# Binding the N-terminal domain of a DnaB-like helicase: a residue-by-residue review

## The starting design and how it sat

The target was the DnaB-like N-terminal domain of a Corynebacterium DNA helicase, a relative of the enzymes that unwind DNA for replication. The binder was a 63-residue miniprotein. Both the structures and the changes in binding described here were computed by a model, and nothing was tested in the lab.

Target sequence: MLPEPTDAEDVLAVSREFDTEAYLLCALMWAGKDHPPSDRVCGFLQPADFFDPHHGALFGFLASRRSAGHPIDPVSLNSALSALGDEAPLPRHVGRHLLMSLSTLSVPAELVTDYADQVLGESYRRQYQAMAQAVTHAGESAREERLFDILVDHGRAQRAAWERRQSFRTRESE

Starting binder sequence: MTEAERREAAQQRLIRAIARNAAAFGMDDEEIAEFARSYRYALPKPSEEDIAEILRLRDEFRQ

Backbone model:
């Protein structure tokens, strides 16, 4: 049983992250095969950048197909997922519902970089909050002599996350 | 055009989009109804009347 949302702001925040990711996936599906911003986004983002694991799985599948020169429109993606049967990265029912939803959105391919930047920013913030929770947990439960090493390990990971986040933005002008 | 007319036009575009994609995906009636009732991006969500229209249009798009 899931906990009840605390207020409307919590619900809207989750919905916004979900919607931003859906908008990105929609923009990618309608981008042509000769679209450098989509090449950049597919080469930079990873499934783990997505809040929704199903969005991440679809992104990984979409990016792989694009790299191989295969069609990535919703009908082609649905057919390709169906052909994989149980080996598909998404359950069939989930994949079809997701593709149906994305197909009803009108997100132009020109916005792919903007939405990718938003997805990465939301992912960076989630990683920061996950680190804060892990450090708090360590303070509650880890052996004293382990605490500094745990903090340093998290700090290094967060530094890497920050540097990766910045590298997407420093290539924006290209 | 009034706001009510704009909302109605947007709803009709949604109904047609769902029907077209459902035909292309080969979805049956139950799957279409389930999708429409859970559809996140429409407020209000498709009504039972809208679902009936989606099914009718889906049959037209099948050729």
């Amino acid at each position: 049983m899931l906990p009840e949302p605390t207020d409307a702001e919590d619900v809207l925040a989750v919905s916004r992250e979900f919607d931003t990711e859906a908008y990105l996936l929609c923009a990618l599906m309608w981008a042509g095969k000769d679209h450098p911003p989509s090449d950049r986004v597919c080469g930079f983002l990873q499934p783990a950048d997505f809040f929704d694991p199903h969005h991440g799985a679809l992104f990984g599948f979409l990016a792989s197909r694009r790299s191989a020169g295969h069609p990535i429109d919703p009908v082609s993606l649905n057919s390709a997922l169906s052909a994989l049967g149980d080996e598909a990265p998404l359950p069939r029912h989930v994949g079809r519902h997701l593709l149906m939803s994305l197909s009803t959105l009108s997100v132009p391919a020109e916005l792919v970089t903007d939405y990718a930047d938003q997805v990465l920013g939301e992912s960076y913030r989630r990683q920061y909050q996950a680190m804060a929770q892990a450090v708090t947990h360590a303070g509650e439960s880890a052996r004293e002599e382990r605490l500094f090493d745990i903090l340093v390990d998290h700090g290094r990971a967060q530094r890497a996350a920050w540097e990766r986040r910045q590298s997407f933005r420093t290539r924006e002008s290209e | 055009m009034t706001e009510a007319e704009r909302r109605e036009a947007a709803q009709q575009r949604l109904i047609r989009a769902i029907a077209r994609n459902a035909a292309a995906f080969g979805m049956d009636d139950e799957e279409i109804a389930e999708f429409a009732r859970s559809y996140r991006y429409a407020l209000p969500k498709p009504s039972e009347e809208d679902i009936a229209e989606i099914l009718r249009l889906r049959d037209e798009f099948r050729q």

Two binder helices and the loop after them made the interface. On helix 1, F25 sat at the center, packed on the target's P74, V75, N78, L99 and M100, while its backbone hydrogen-bonded to R96. N21 rested on M100 and L14 on T104. On helix 2, E31 formed a salt bridge with the target's R96, and F35 covered H97, M100 and S101. In the loop, Y39 packed on and hydrogen-bonded to T104, R40 paired with D19, and Y41 lay against F18, D19 and L105.

## Helix 1 over the M100 patch

The first mutant was N21L/A22Y. N21 packed on the target's M100, and its neighbor A22 came only just within reach of the same residue. The result was a large predicted loss, and the starting design remained the running best. The model settled on no reliable placement for either new side chain, so their contacts cannot be read. The bulk of tyrosine in place of a tiny alanine may have been hard to fit.

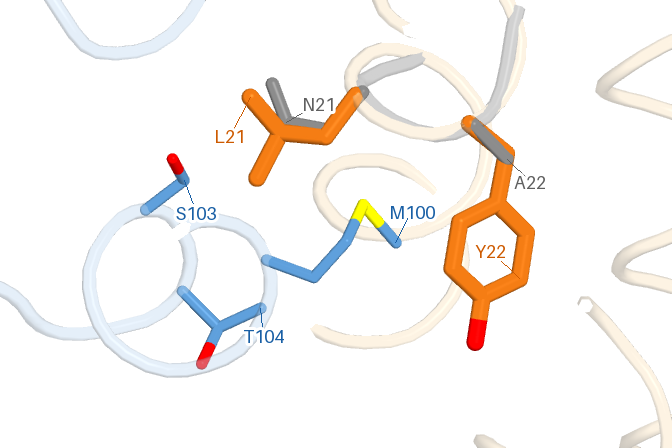
N21L and A22Y, laid onto the earlier design's pose, near target residues M100, S103 and T104, with old side chains gray, new ones orange and the target blue. The close-ups each come from a single predicted structure, whose polar contacts are dashed; only those that persist from model to model count as bonds in the text.

Next came A17I/F25M. A17 had no steady target contact, while F25 was the central aromatic described above. This mutant brought a predicted gain and became the running best. I17 now packed on T104, and M25 kept P74, V75, N78, M100 and the backbone hydrogen bond to R96, giving up only L99. Isoleucine probably added nonpolar contact where alanine had offered none, though the two mutations cannot be separated.

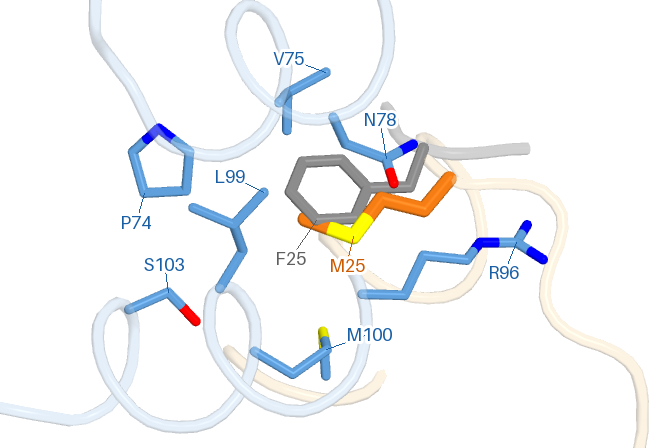
F25M beside target residues P74, V75, N78, R96, L99, M100 and S103.

M25W/G26N/E31Q changed three positions. M25 held the central patch, G26 lay at the fringe of R96, and E31 packed on R96 and formed a salt bridge with it. A large predicted loss followed, so the running best stood. W25 touched everything M25 had, plus R96 and L99, but its backbone bond to R96 was gone, N26 touched nothing steadily, and Q31 was left at the margin of R96. The binder also shifted. Neutral glutamine cannot replace glutamate's charge pairing, which may be part of the cost.

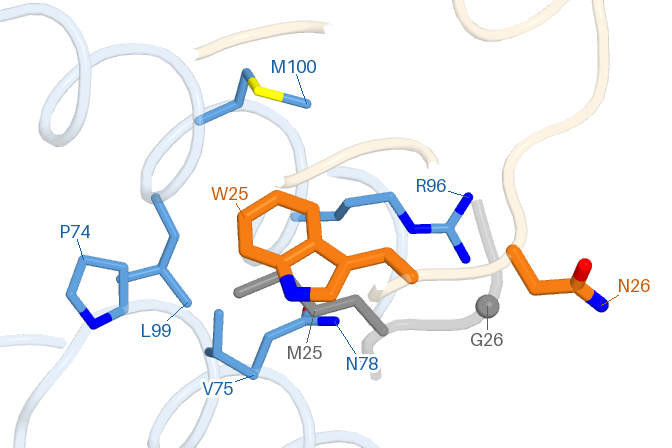
M25W and G26N near target residues P74, V75, N78, R96, L99 and M100.

## The R96 edge and the tyrosine loop

E31W/Y41V again removed the glutamate facing R96, along with Y41, which in the running best packed on A22, S101 and L105. Predicted binding was essentially unchanged, and the mutant was not carried forward. W31 packed on R96 and M100, and V41 exchanged A22 for F18 while keeping S101 and L105. The pose shifted, and I18, M25 and M27 all lost M100. Tryptophan's flat ring can stack against arginine, which perhaps made up for the missing charge pair.

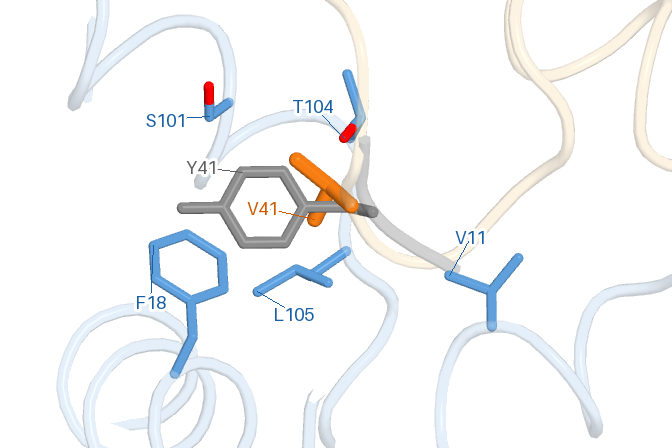
Y41V, with the old binder laid onto the new pose, near target residues V11, F18, S101, T104 and L105.

In N21W/M25T, N21 started from packing on M100 and a hydrogen bond to S103, and M25 from the central patch. The model returned a large predicted loss, leaving the running best in place. W21 spread over P74, V75, N78, L99, M100 and S103 and kept its hydrogen bond, but T25 was reduced to marginal contact with N78 and R96. I18 let go of M100, A24 of V75, and E31 of its packing on R96. Threonine is probably too small to fill the space methionine had occupied.

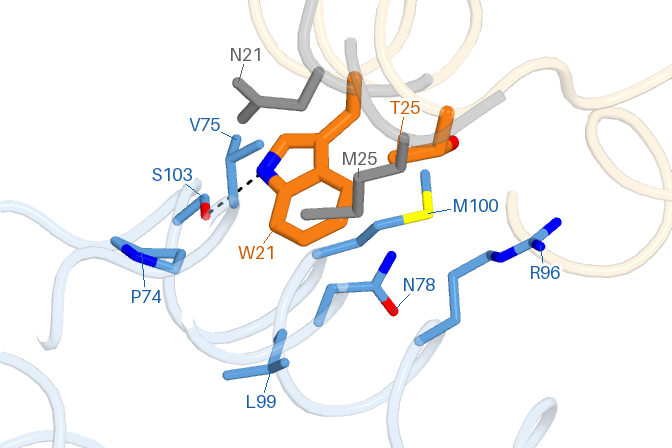
N21W and M25T near target residues P74, V75, N78, R96, L99, M100 and S103.

A22V/Y39H paired the small alanine near M100 with the tyrosine that packed on and hydrogen-bonded to T104. The outcome was a large predicted loss, and the running best did not change. Neither V22 nor H39 could be placed with confidence, so the contacts do not explain the result. Histidine is smaller than tyrosine and lacks its hydroxyl, which may have weakened the hold on T104.

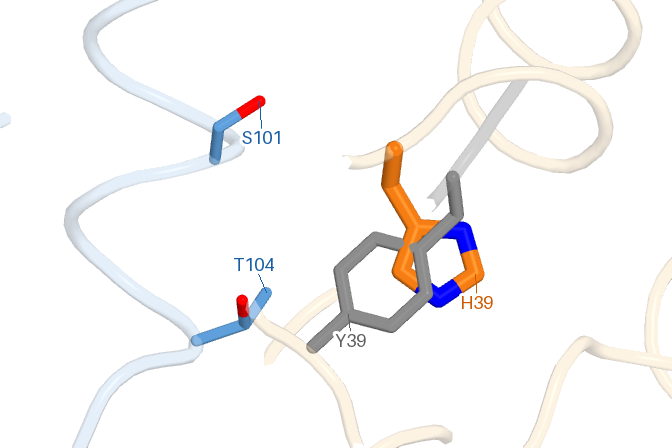
Y39H, laid onto the earlier design's pose, near target residues S101 and T104.

## Position 21 and its neighbors

N21Q/A42G lengthened the side chain facing M100 and S103 by one carbon and trimmed a loop residue that had no steady target contact. It earned a predicted gain and became the running best. Q21 kept M100 and the hydrogen bond to S103 and now packed on S103 as well, as did I17. G42 still touched nothing. Glutamine's extra reach, with its polar end retained, is a likely contributor, but A42G came along and was never tested alone.

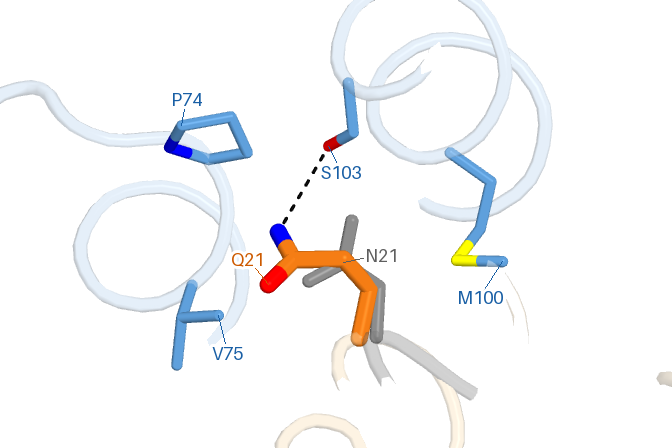
N21Q near target residues P74, V75, M100 and S103.

Q21Y/F35I altered that glutamine together with F35, which packed on H97, M100 and S101. This was a large predicted loss, and the running best was kept. Y21 packed on V75, M100 and S103 but lost the hydrogen bond, while I35 held H97 and M100 without S101. The pose moved, I17 lost S103, and M25 lost M100. Isoleucine has no aromatic ring and covers less surface than phenylalanine, which may have hurt.

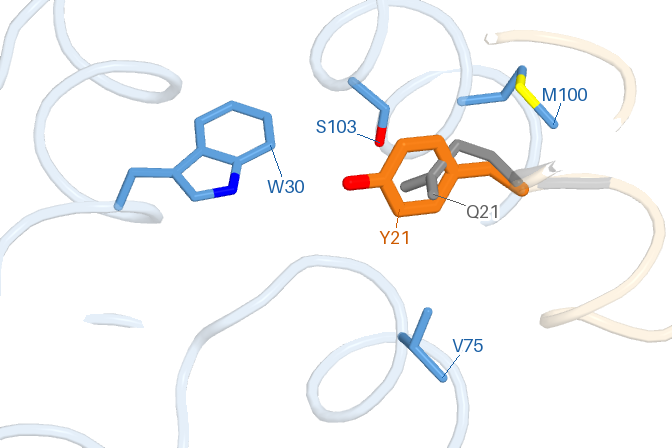
Q21Y, with the old binder laid onto the new pose, near target residues W30, V75, M100 and S103.

With Q21S/E31P, the same glutamine was shortened and the glutamate in the R96 salt bridge was replaced. Predicted binding dropped again, by a large margin, so the running best held. S21 touched only M100, P31 hovered near R96 without a charge to offer, and M25 lost its backbone hydrogen bond to R96. Serine is probably too short to reach S103 as glutamine did.

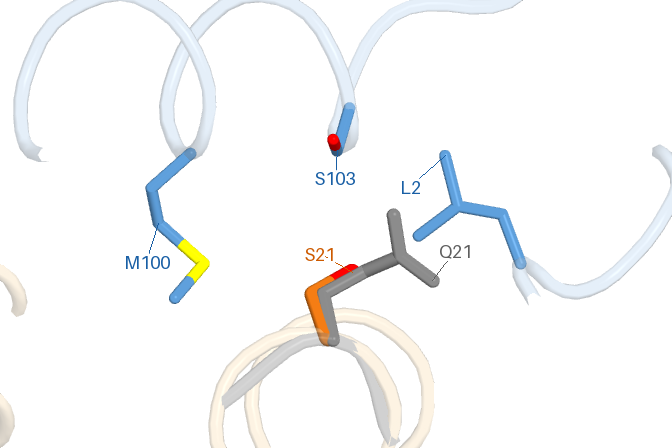
Q21S, with the old binder laid onto the new pose, near target residues L2, M100 and S103.

## The loop after helix 2

G26Q/S38L/Y41V touched three sites: G26 at the fringe of R96, S38 hydrogen-bonded to H97, and Y41 packed on A22, S101 and L105. It gave a large predicted loss and was not adopted. Q26 made no steady contact, L38 barely reached H97, and V41 kept S101 and L105 only. Q21 also lost its bond to S103, and M25 its backbone bond to R96. Leucine's side chain cannot hydrogen-bond, a plausible part of the loss. Y41V had also been present in the neutral mutant with E31W, so it is not clearly to blame.

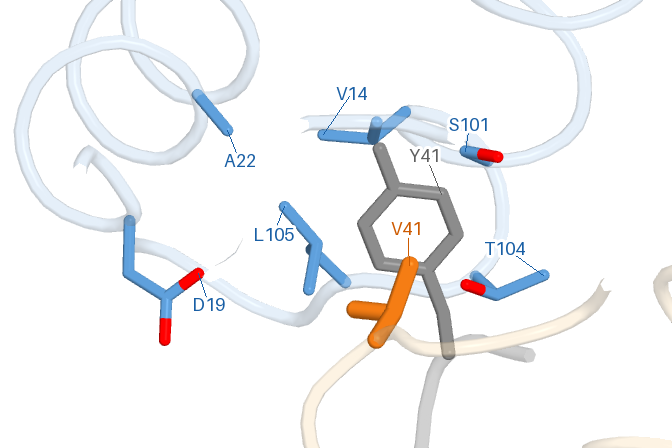
Y41V near target residues V14, D19, A22, S101, T104 and L105.

Q11R/A19G/L43P changed three residues, none of which had a steady target contact. The mutant gave a predicted gain and became the running best. The new residues touched nothing either. Elsewhere, R13 gained a hydrogen bond to S106, M25 packed on R96 but lost its backbone bond there, R40 packed on F18, and Y41 gave up A22. Direct contacts do not explain the gain. Glycine and proline do change how freely a backbone moves, so an indirect effect is possible.

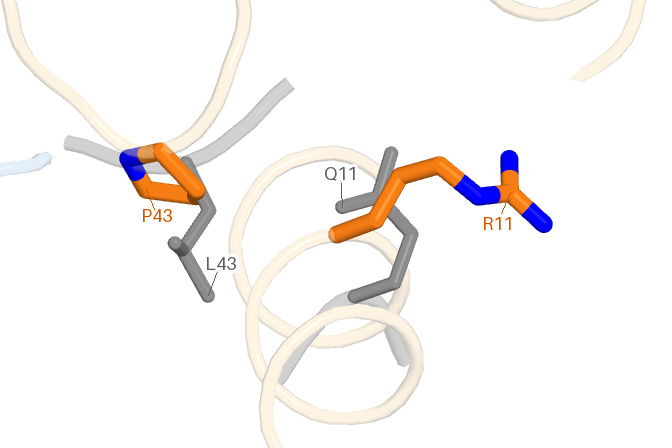
Q11R and L43P, with no target residue close enough to be drawn.

R40Q/Y41F acted on two neighbors at D19. R40 formed a salt bridge with it and packed on F18, while Y41 hydrogen-bonded to it and packed on D19, Y23 and L105. The mutant showed a predicted loss, and the running best remained. Q40 had no steady contact, whereas F41 packed broadly on F18, D19, A22, S101 and L105. The added packing apparently did not make up for two lost polar links to D19.

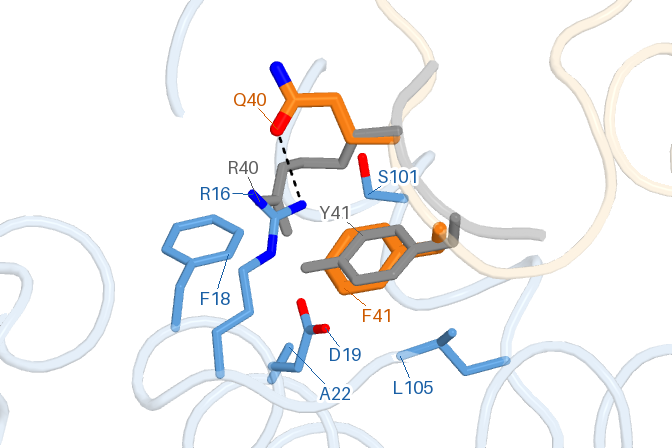
R40Q and Y41F, with the old binder laid onto the new pose, near target residues R16, F18, D19, A22, S101 and L105.

S38E/R40M revisited R40 and its salt bridge, together with S38, by now only at the edge of H97. A large predicted loss resulted, with no change to the running best. E38 stayed at that edge, M40 found no steady contact, and Y41 lost Y23. Uncharged methionine cannot pair with D19, the likeliest cost visible in the contacts.

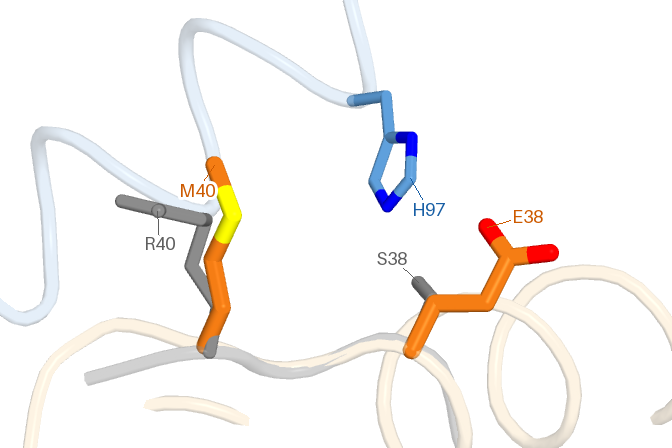
S38E and R40M, with the old binder laid onto the new pose, near target residue H97.

## Both helix faces once more

I18L/Q21M changed I18, which packed on M100, and Q21, which packed on M100 and S103 and hydrogen-bonded to S103. The prediction was a large loss, and the running best stood. L18 turned to T104 instead of M100. M21 packed on V75, M100 and S103 without the hydrogen bond. M25 lost V75, and both R40 and Y41 lost their polar links to D19. Methionine matches glutamine for length but not polarity, which suggests the polar end mattered.

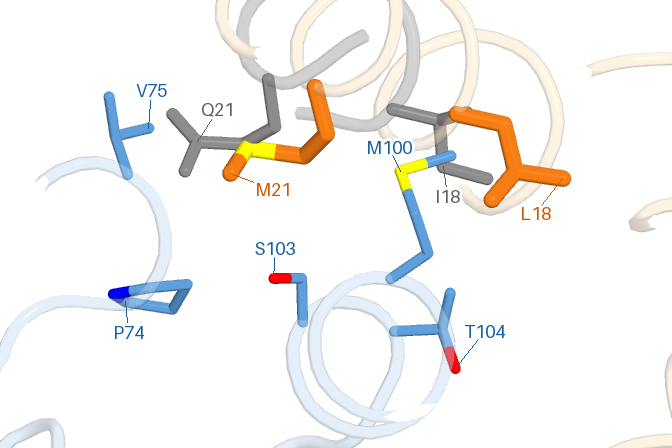
I18L and Q21M near target residues P74, V75, M100, S103 and T104.

E34K/R37I swapped E34, which packed on H97, and R37, which had no steady contact. It too ended in a large predicted loss and was set aside. Neither new residue touched the target steadily. R13 lost S106, M25 lost R96, and R40 lost F18, while Y41 regained A22. The reversed charge at position 34 may suit this surface poorly, but R37I could also have contributed.

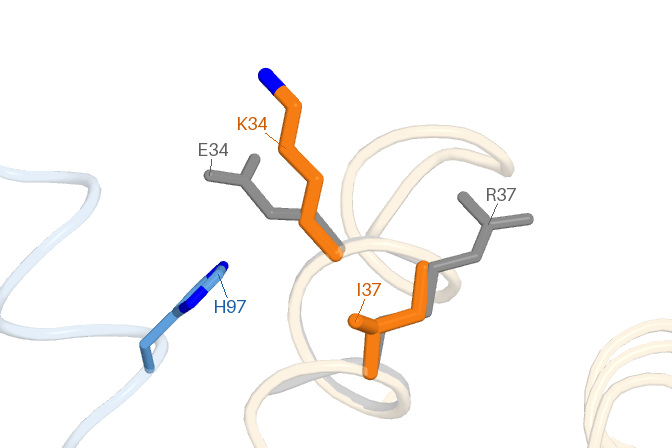
E34K and R37I, with the old binder laid onto the new pose, near target residue H97.

M25F/K45P restored the original phenylalanine at the center, where M25 packed on P74, V75, N78, R96, L99 and M100, and changed K45, which touched nothing steadily. The result was a predicted loss, so the running best was unchanged. F25 kept all of that patch except R96, to which its backbone hydrogen-bonded again. P45 made no contact, and R40 and Y41 lost their polar links to D19. Methionine's greater flexibility may suit the patch better than a rigid ring.

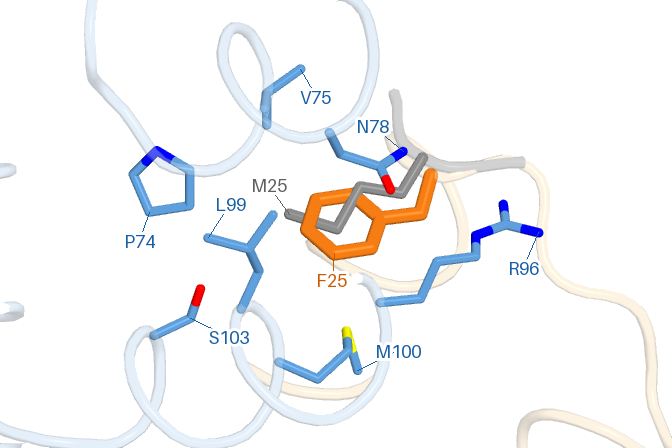
M25F near target residues P74, V75, N78, R96, L99, M100 and S103.

## The finished complex

The overall best was the Q11R/A19G/L43P mutant, which also carried A17I, F25M, N21Q and A42G. Against the starting design it showed a large predicted gain, with a confidently modelled interface. Whether it binds in reality is unknown.

Final binder sequence: MTEAERREAARQRLIRIIGRQAAAMGMDDEEIAEFARSYRYGPPKPSEEDIAEILRLRDEFRQ

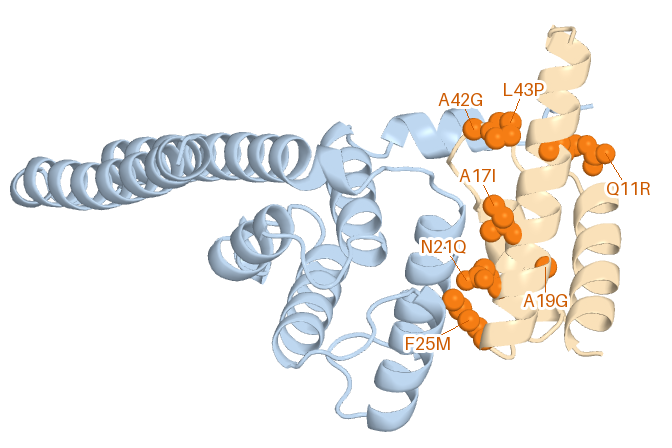
The whole final complex, with the target pale blue, the binder pale orange and the side chains that differ from the start shown as orange spheres.

## What this target wants from a binder

The predictions favor a flexible, nonpolar side chain at position 25, over the target's P74, V75, N78, L99 and M100. Methionine did better than phenylalanine in both directions of exchange, though always with a partner mutation, and mutants with tryptophan or threonine there fared badly. Position 21 favors a polar side chain long enough to reach S103 while resting on M100. Glutamine fits, and the mutants with leucine, tryptophan, tyrosine, serine or methionine there all lost ground.

Around that center, isoleucine at 17 and 18 and phenylalanine at 35 supply nonpolar cover, and A22 is best left small, since both larger replacements came with large predicted losses. In the loop, R40 is worth keeping opposite D19, as both uncharged substitutes accompanied losses. Y39 on T104 also looks worth keeping, on the evidence of a single mutant.

Other lessons are less firm. E31 pairs well with R96, yet tryptophan there was neutral alongside Y41V, so the charge is not strictly required. Y41 tolerated valine in that setting but not in another. G26, S38 and E34 were changed only in losing combinations, which is a reason for caution rather than proof. Finally, residues that never touch the target can still matter: Q11R/A19G/L43P helped as a set, for reasons the contacts do not show.